# Tracing changes to a minibinder against a VOC domain-containing protein

The target was a VOC domain-containing protein from Gammaproteobacteria.

Target sequence: MKLAAIRIPCQNLKDAQAFYVDKLGLNPAFGSPSEGFVGMQLQNVQLILEPQEQGEFECGRYLGFSLAVEDINTFYSEACARGVLFSNKPEKQSWGGIMTHMYDNSGNIFSVIEV

Starting binder sequence: SAKDYPPDSPAGKRAQREDDLPAFFRNQRILRNVQAAFRRDGPEGHRILIPPLQGRLERLHARLEREAREVAAQ

The predicted pose of the binder on its target:
């Protein structure tokens, strides 16, 4: 069993595509903002950007996944330089890992961990 | 918009209907675009979106039907 896709609610698909592709460097795969969906490939998982829908699929929450990076301090510094917002600098957790949380351009939140 | 009013007020119910109709047509258009891309390109990430969009349209349609019946009963 493999994780195939994660669906992400967005306030504006064109701006969200710019965030995930241009700021985070994800690879575009299918769709377009004008079609109403944008698919991106992150290794073996697809991230699918979709318009938010009130009451069903809203922005502004934890997305329930983590991005793993090799050098979290470099990742954090470079992303901050591009205007990406985080909850805090990367910090060691009680369980031993190093983690922060990233906000996307729609106010969604997900964790970033060092592996 | 419906979030500008108490949700069970008459103004809130009218505003909810005004939100739901555009949402239905927006999602119907997106589903048509997904289905067209699926027919053109085959069963890639497009097919993952079809069931959620169909379910959303069913829920919006049911809500619009309830709203129409409530208006007719007044």
């Amino acid at each position: 069993m493999k994780l195939a896709a994660i669906r992400i609610p967005c306030q504006n698909l064109k701006d969200a595509q710019a965030f995930y592709v241009d700021k985070l460097g994800l690879n575009p795969a299918f769709g377009s903002p004008s079609e109403g969906f944008v698919g991106m490939q992150l290794q073996n998982v697809q991230l699918i950007l979709e318009p938010q829908e009130q009451g069903e699929f809203e922005c502004g929450r934890y997305l329930g996944f983590s991005l793993a990076v090799e050098d979290i301090n470099t990742f954090y510094s470079e992303a901050c330089a591009r205007g990406v917002l985080f909850s805090n600098k990367p910090e060691k957790q009680s369980w031993g890992g190093i983690m922060t949380h990233m906000y996307d351009n729609s106010g969604n939140i997900f964790s970033v961990i060092e592996v | 918009s419906a979030k500008d009013y108490p949700p069970d007020s008459p103004a809130g119910k009218r505003a909810q209907r005004e939100d739901d109709l555009p949402a239905f047509f927006r999602n119907q258009r997106i589903l048509r675009n997904v289905q067209a891309a699926f027919r053109r390109d085959g069963p890639e990430g497009h097919r993952i979106l079809i069931p959620p969009l169909q379910g959303r349209l069913e829920r919006l349609h049911a809500r619009l039907e309830r709203e129409a019946r409530e208006v007719a009963a007044q």

All structures and shifts in binding described here were predicted by a computational model, not measured.

## 1. P43E/P51A

The first design, P43E/P51A, ranked better than the start and became the running best. Neither proline had made a lasting contact with the target. In the binder's loop, the new Glu43 lay against target Phe30 and hydrogen-bonded to target Gln46, while Ala51 in helix 2 stayed unengaged. Binder Leu49 lost its contact with target Arg7. The longer, polar side chain at 43 is the likelier source of the gain, but removing a proline may also have steadied helix 2, and neither change was tested alone.

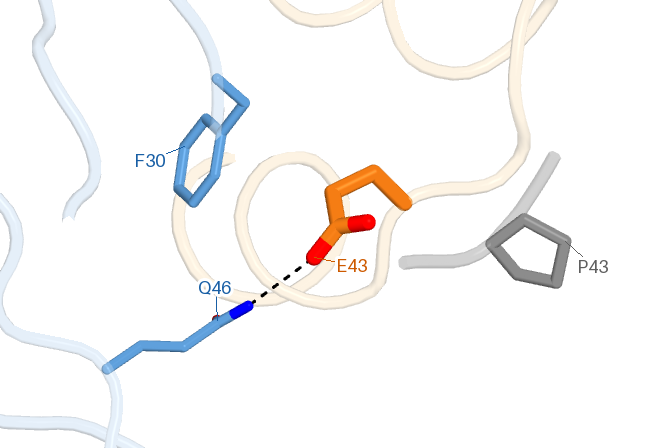
P43E near target Phe30 and Gln46, with the old binder laid onto the new pose (old side chain gray, new one orange, target residues blue). Throughout, dashed lines are the polar contacts of just the one model drawn; the text counts only contacts that most of the models share.

## 2. I30V/G45A

I30V/G45A came out far behind the running best and was dropped. Ile30 in binder helix 1 had rested on target Gly36 and Pro51, and the backbone of binder Gly45 in helix 2 had hydrogen-bonded to target Gln46. The variant could not be placed reliably on the target. Valine may have been too short to fill the space, or alanine's methyl group may have crowded the backbone's close approach.

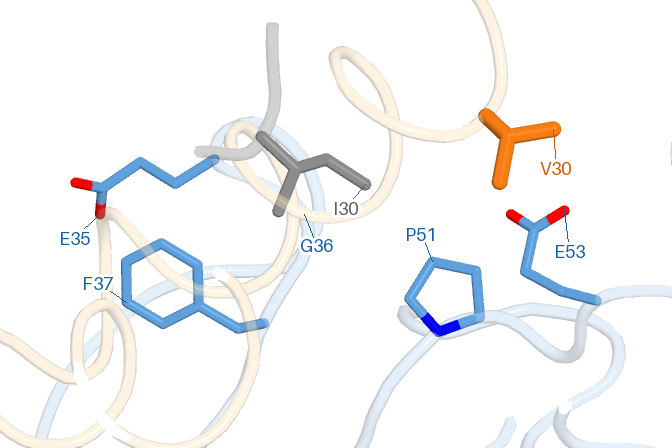
I30V laid onto the earlier pose, near target Gly36, Phe37 and Pro51.

## 3. D4F/E43Q

With D4F/E43Q the ranking hardly moved, so the running best stayed. Binder loop position 4 had no regular partner as aspartate or phenylalanine. Gln43 only grazed target Ala29 and Gln46, giving up the glutamate's hydrogen bond and its contact with target Phe30. That these could go at no clear cost cautions against crediting Glu43 alone for the first gain.

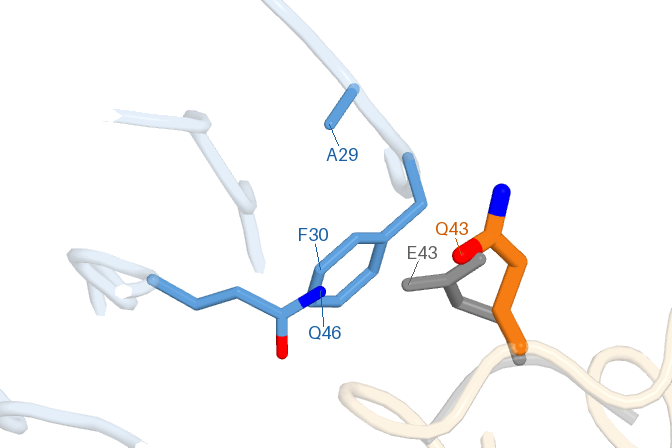
E43Q beside target Ala29, Phe30 and Gln46.

## 4. L53Y

The single change L53Y came out ahead in the prediction and was carried forward. Leu53 in binder helix 2 had made no sustained contact, whereas tyrosine lay against target Glu50 and hydrogen-bonded to it. Binder Leu49 also regained its contact with target Arg7. Tyrosine probably suited this spot because it reaches farther than leucine and ends in a hydroxyl that can donate a hydrogen bond to a carboxylate.

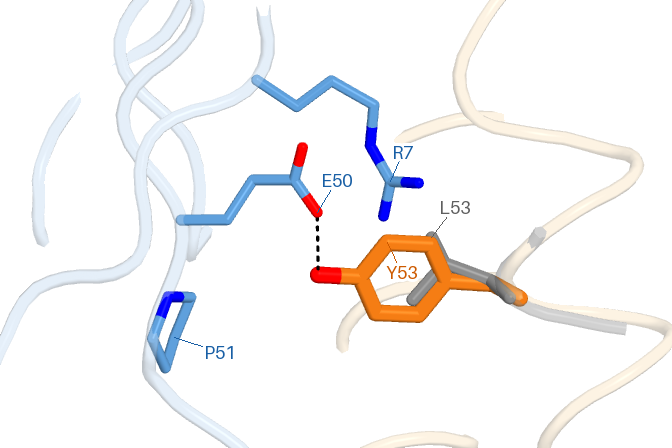
L53Y with target Arg7, Glu50 and Pro51.

## 5. N33Y

N33Y ranked far worse and was not kept. Asn33 in binder helix 1 had sat against target Glu35 and hydrogen-bonded to its backbone. Tyrosine still touched that residue but lost the bond. The damage also spread: binder Arg40 lost its salt bridge to target Glu35, and binder Leu49 and Tyr53 no longer nestled against target Arg7 and Glu50, respectively. The bulky ring seems to have disturbed the seating of both helices where a compact amide had fitted.

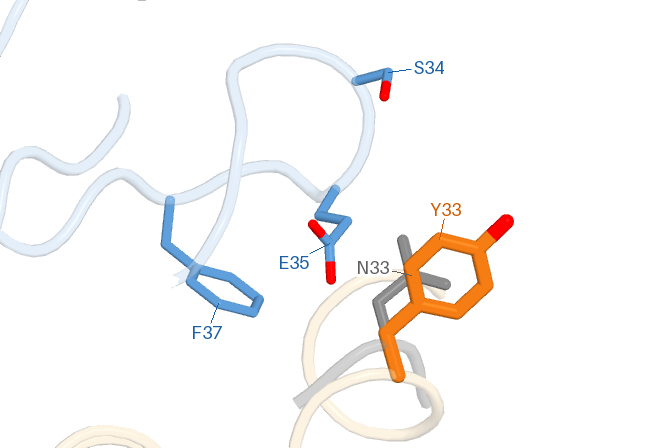
N33Y next to target Ser34, Glu35 and Phe37.

## 6. H46P

H46P finished about level with the running best and was not adopted. His46, early in binder helix 2, had leaned on target Phe30 and Phe37. Proline kept only the Phe30 contact, while binder Ala37 came up against target Phe37, perhaps compensating. Proline is also generally easier to accommodate in a helix's first turn than in its middle.

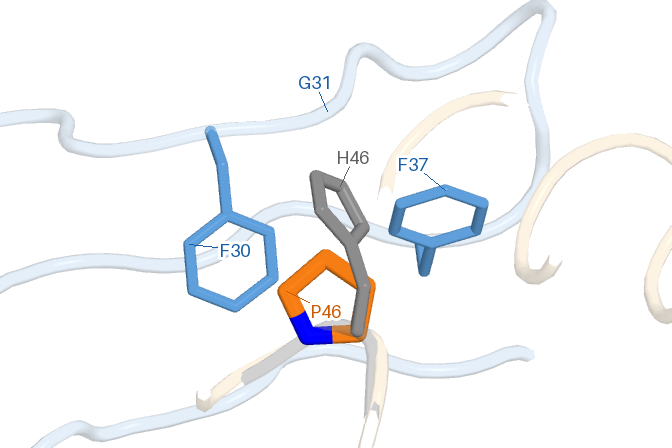
H46P alongside target Phe30, Gly31 and Phe37.

## 7. G45L/Y53W

The pair G45L/Y53W fell far behind, leaving the running best in place. No dependable binding arrangement emerged. Both changes struck hydrogen-bonding positions in binder helix 2: Gly45 had bonded through its backbone to target Gln46, and Tyr53 to target Glu50. Leucine may have obstructed the first, while tryptophan is larger than tyrosine and lacks its hydroxyl. As in design 2, Gly45 was replaced together with another residue, so its importance is only suspected.

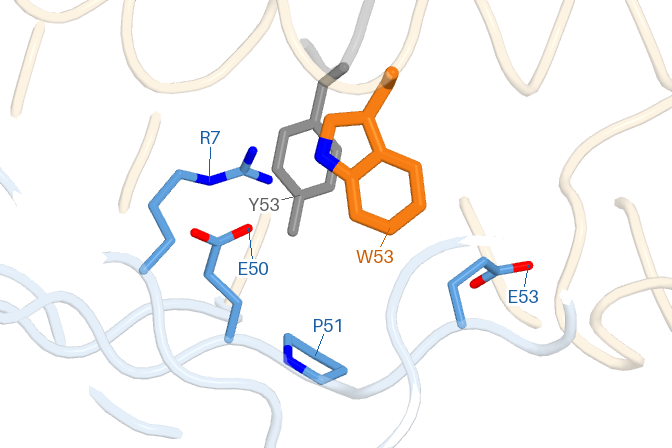
Y53W laid onto the earlier pose, with target Arg7, Glu50, Pro51 and Glu53.

## 8. A23G

A23G ranked far below the running best and was discarded. Ala23 in binder helix 1 had only brushed target Glu53, yet the glycine variant had no trustworthy placement. So faint a contact does not explain the result. One possibility is that glycine, with its flexible backbone, destabilized the helix.

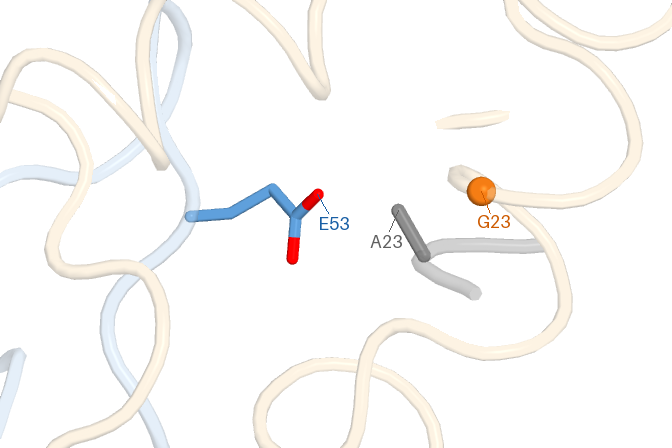
A23G laid onto the earlier pose, beside target Glu53.

## 9. L49A

With L49A, the design came out far behind and was set aside. Leu49 in binder helix 2 had been tucked among target Arg7, Phe37, Ile48 and Glu50, and without it the prediction settled on no convincing complex. The leucine probably served as a hydrophobic anchor, covering the target's phenylalanine and isoleucine in a way that alanine's lone methyl group could not.

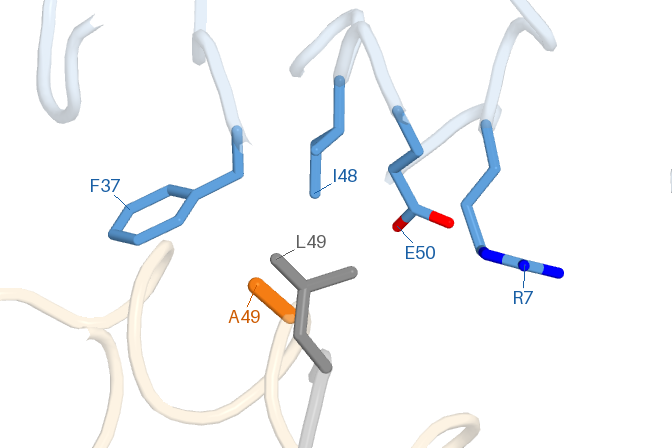
L49A among target Arg7, Phe37, Ile48 and Glu50.

## 10. E44M/L49A

E44M/L49A also ranked far worse than the running best, which stood. Again the binder's placement was uncertain. Glu44, at the start of binder helix 2, had made only glancing contact with target Gln46. Since trimming binder Leu49 had been enough for a large drop by itself, this design showed only that methionine at 44 did not rescue it.

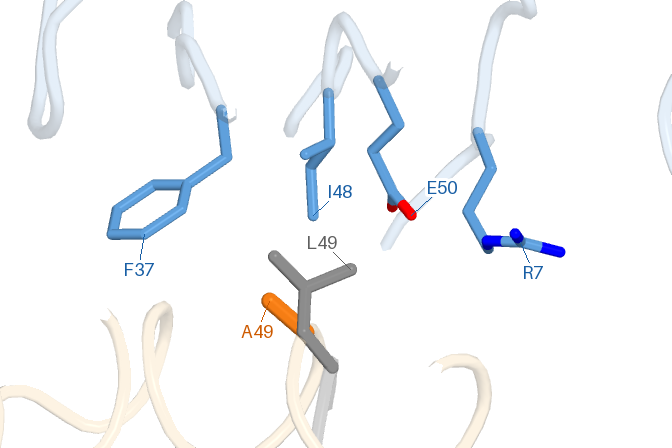
The L49A change of this pair, with target Arg7, Phe37, Ile48 and Glu50.

## 11. E44K/R56E

The charge reversals E44K/R56E came out far behind and were rejected. Arg56 in binder helix 2 had lain along target Glu53 and formed a salt bridge with target Glu56, despite sitting near the target's positive Arg7. The variant yielded no reliable complex. A glutamate facing those acidic residues would plausibly be repelled, although lysine at binder position 44, near target Gln46, could also have contributed.

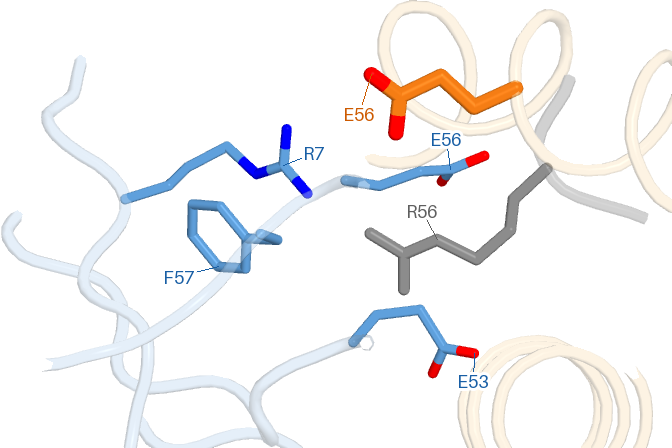
R56E laid onto the earlier pose, near target Arg7, Glu53, Glu56 and Phe57.

## 12. E44S

E44S left the ranking essentially unchanged, and the running best kept its glutamate. Binder Glu44 had just skimmed target Gln46, and the shorter serine had no consistent partner. Neither the charge nor the length of that glutamate appeared to be needed.

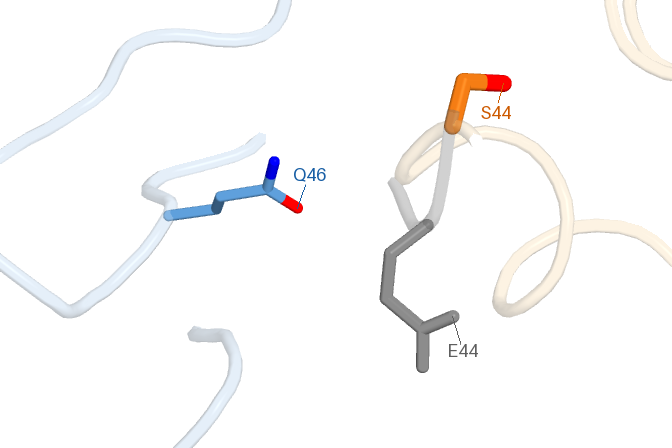
E44S near target Gln46.

## 13. E44L/H46L

The design carrying E44L/H46L ranked far worse and went no further. It could not be positioned with confidence. Binder His46 had met target Phe30 and Phe37, while binder Glu44 was marginal. Because proline at 46 and serine at 44 had each been tolerated, simple loss of either original side chain is a poor explanation. Branched leucine may have fitted badly against the aromatic rings, but either change, or their combination, could be responsible.

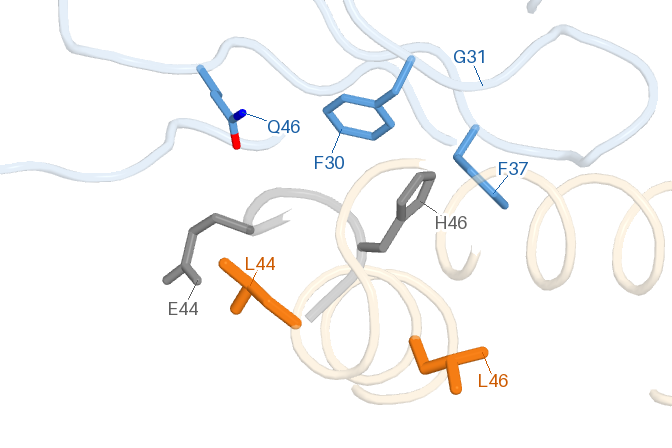
H46L and E44L laid onto the earlier pose, with target Phe30, Phe37 and Gln46.

## 14. K3E/E44P

K3E/E44P trailed far behind the running best and was not retained. Binder Lys3, in a loop, had only lightly touched target Gln54, as binder Glu44 had target Gln46. These contacts do not account for the lack of a credible complex. Proline may have distorted the backbone beside binder Gly45, or the new negative charge at position 3 may have been unwelcome near the target's acidic loop.

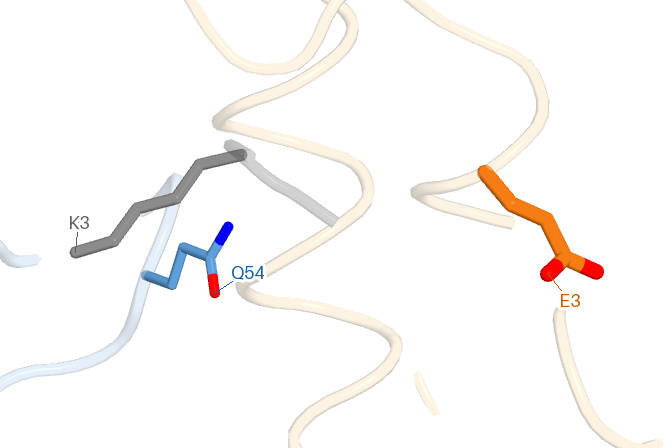
K3E laid onto the earlier pose, beside target Gln54.

## 15. N27S/P52A

N27S/P52A ranked better and became the running best. In binder helix 1, Asn27 had hydrogen-bonded to target Glu53, which serine scarcely reached. In helix 2, Pro52 had rested against target Arg7, which alanine only grazed. Binder Ala37 gained contact with target Phe37, binder Leu49 lost target Arg7, and binder Arg56 traded its salt bridge with target Glu56 for simple packing.

With these losses, the contacts offer no clear reason for the gain. Replacing a mid-helix proline with alanine may have made helix 2 more regular, but the two changes were never separated.

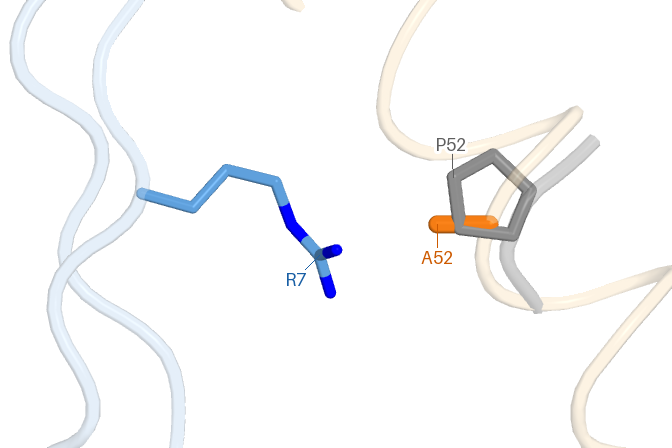
P52A next to target Arg7.

## 16. H61A

H61A came out about even with the running best and was not taken up. Position 61 in binder helix 2 had no lasting target contact with either side chain, consistent with a site outside the interface.

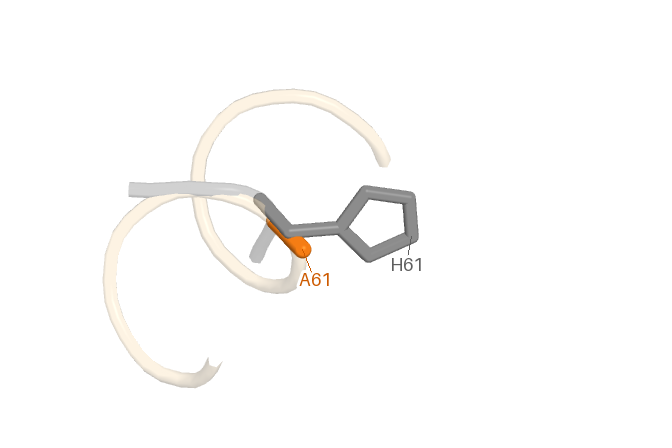
H61A, with no target residue close enough to be drawn.

## 17. D19I/F38Q

D19I/F38Q made no appreciable difference to the ranking, so the running best remained. Both positions lay in binder helix 1. Ile19 settled against target Gln54, which aspartate had hardly reached, while position 38 stayed unengaged as phenylalanine or glutamine. A hydrophobic contact with a polar loop residue may be worth little, though the changes could also have offset each other.

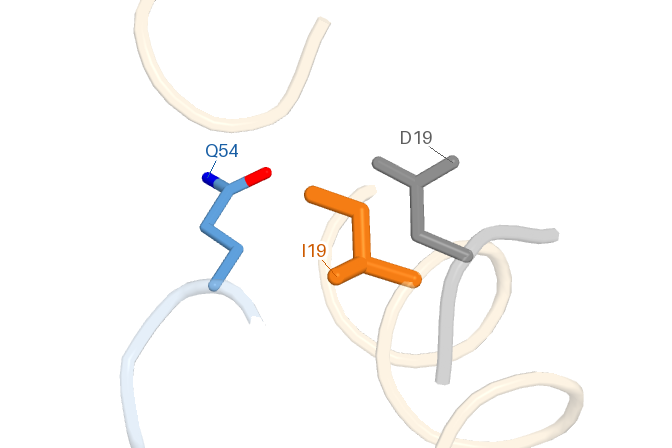
D19I beside target Gln54.

## The resulting design and what the target favors

The best design overall was design 15, which carried N27S/P43E/P51A/P52A/L53Y. It ranked far better than the start, and its interface was predicted with confidence.

Final binder sequence: SAKDYPPDSPAGKRAQREDDLPAFFRSQRILRNVQAAFRRDGEEGHRILIAAYQGRLERLHARLEREAREVAAQ

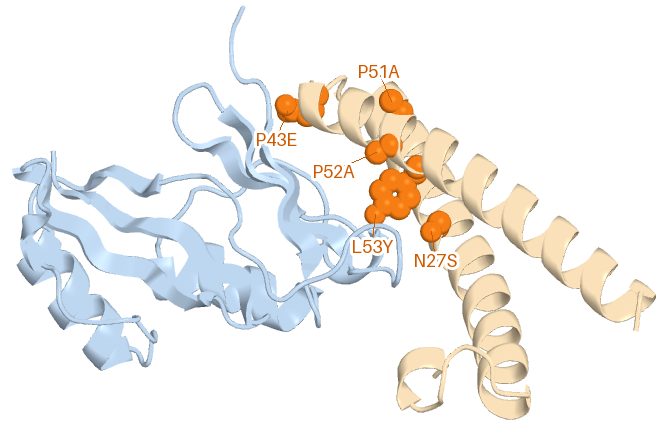
The whole final complex, with the target pale blue, the binder pale orange and side chains that differ from the start as orange spheres.

The predictions favor a hydrophobic center bordered by well-fitted polar groups. Single changes gave the clearest support to three binder positions: a substantial aliphatic side chain at 49, against target Phe37 and Ile48; tyrosine at 53, hydrogen-bonded to target Glu50; and a compact amide at 33, bonded to the backbone of target Glu35.

Around these, binder Ile30 covered target Gly36 and Pro51, and binder Val34, Ala37 and His46 surrounded target Phe37. Binder Glu43 and the Gly45 backbone bonded to target Gln46, and binder Arg29 to the backbone of target Ser34. The target's acidic residues appear to favor positive partners: binder Arg26, Arg40 and Arg59 formed salt bridges with target Glu53, Glu35 and Glu56, respectively, although these arginines were never varied.

The predictions argue against shrinking binder Leu49, putting a bulky ring at 33, or placing glycine at 23. More tentatively, since the evidence came from paired changes, they favor keeping binder Ile30 and Gly45, using alanine over proline at 51 and 52, and avoiding an acid at 56 or leucines at 44 and 46 together.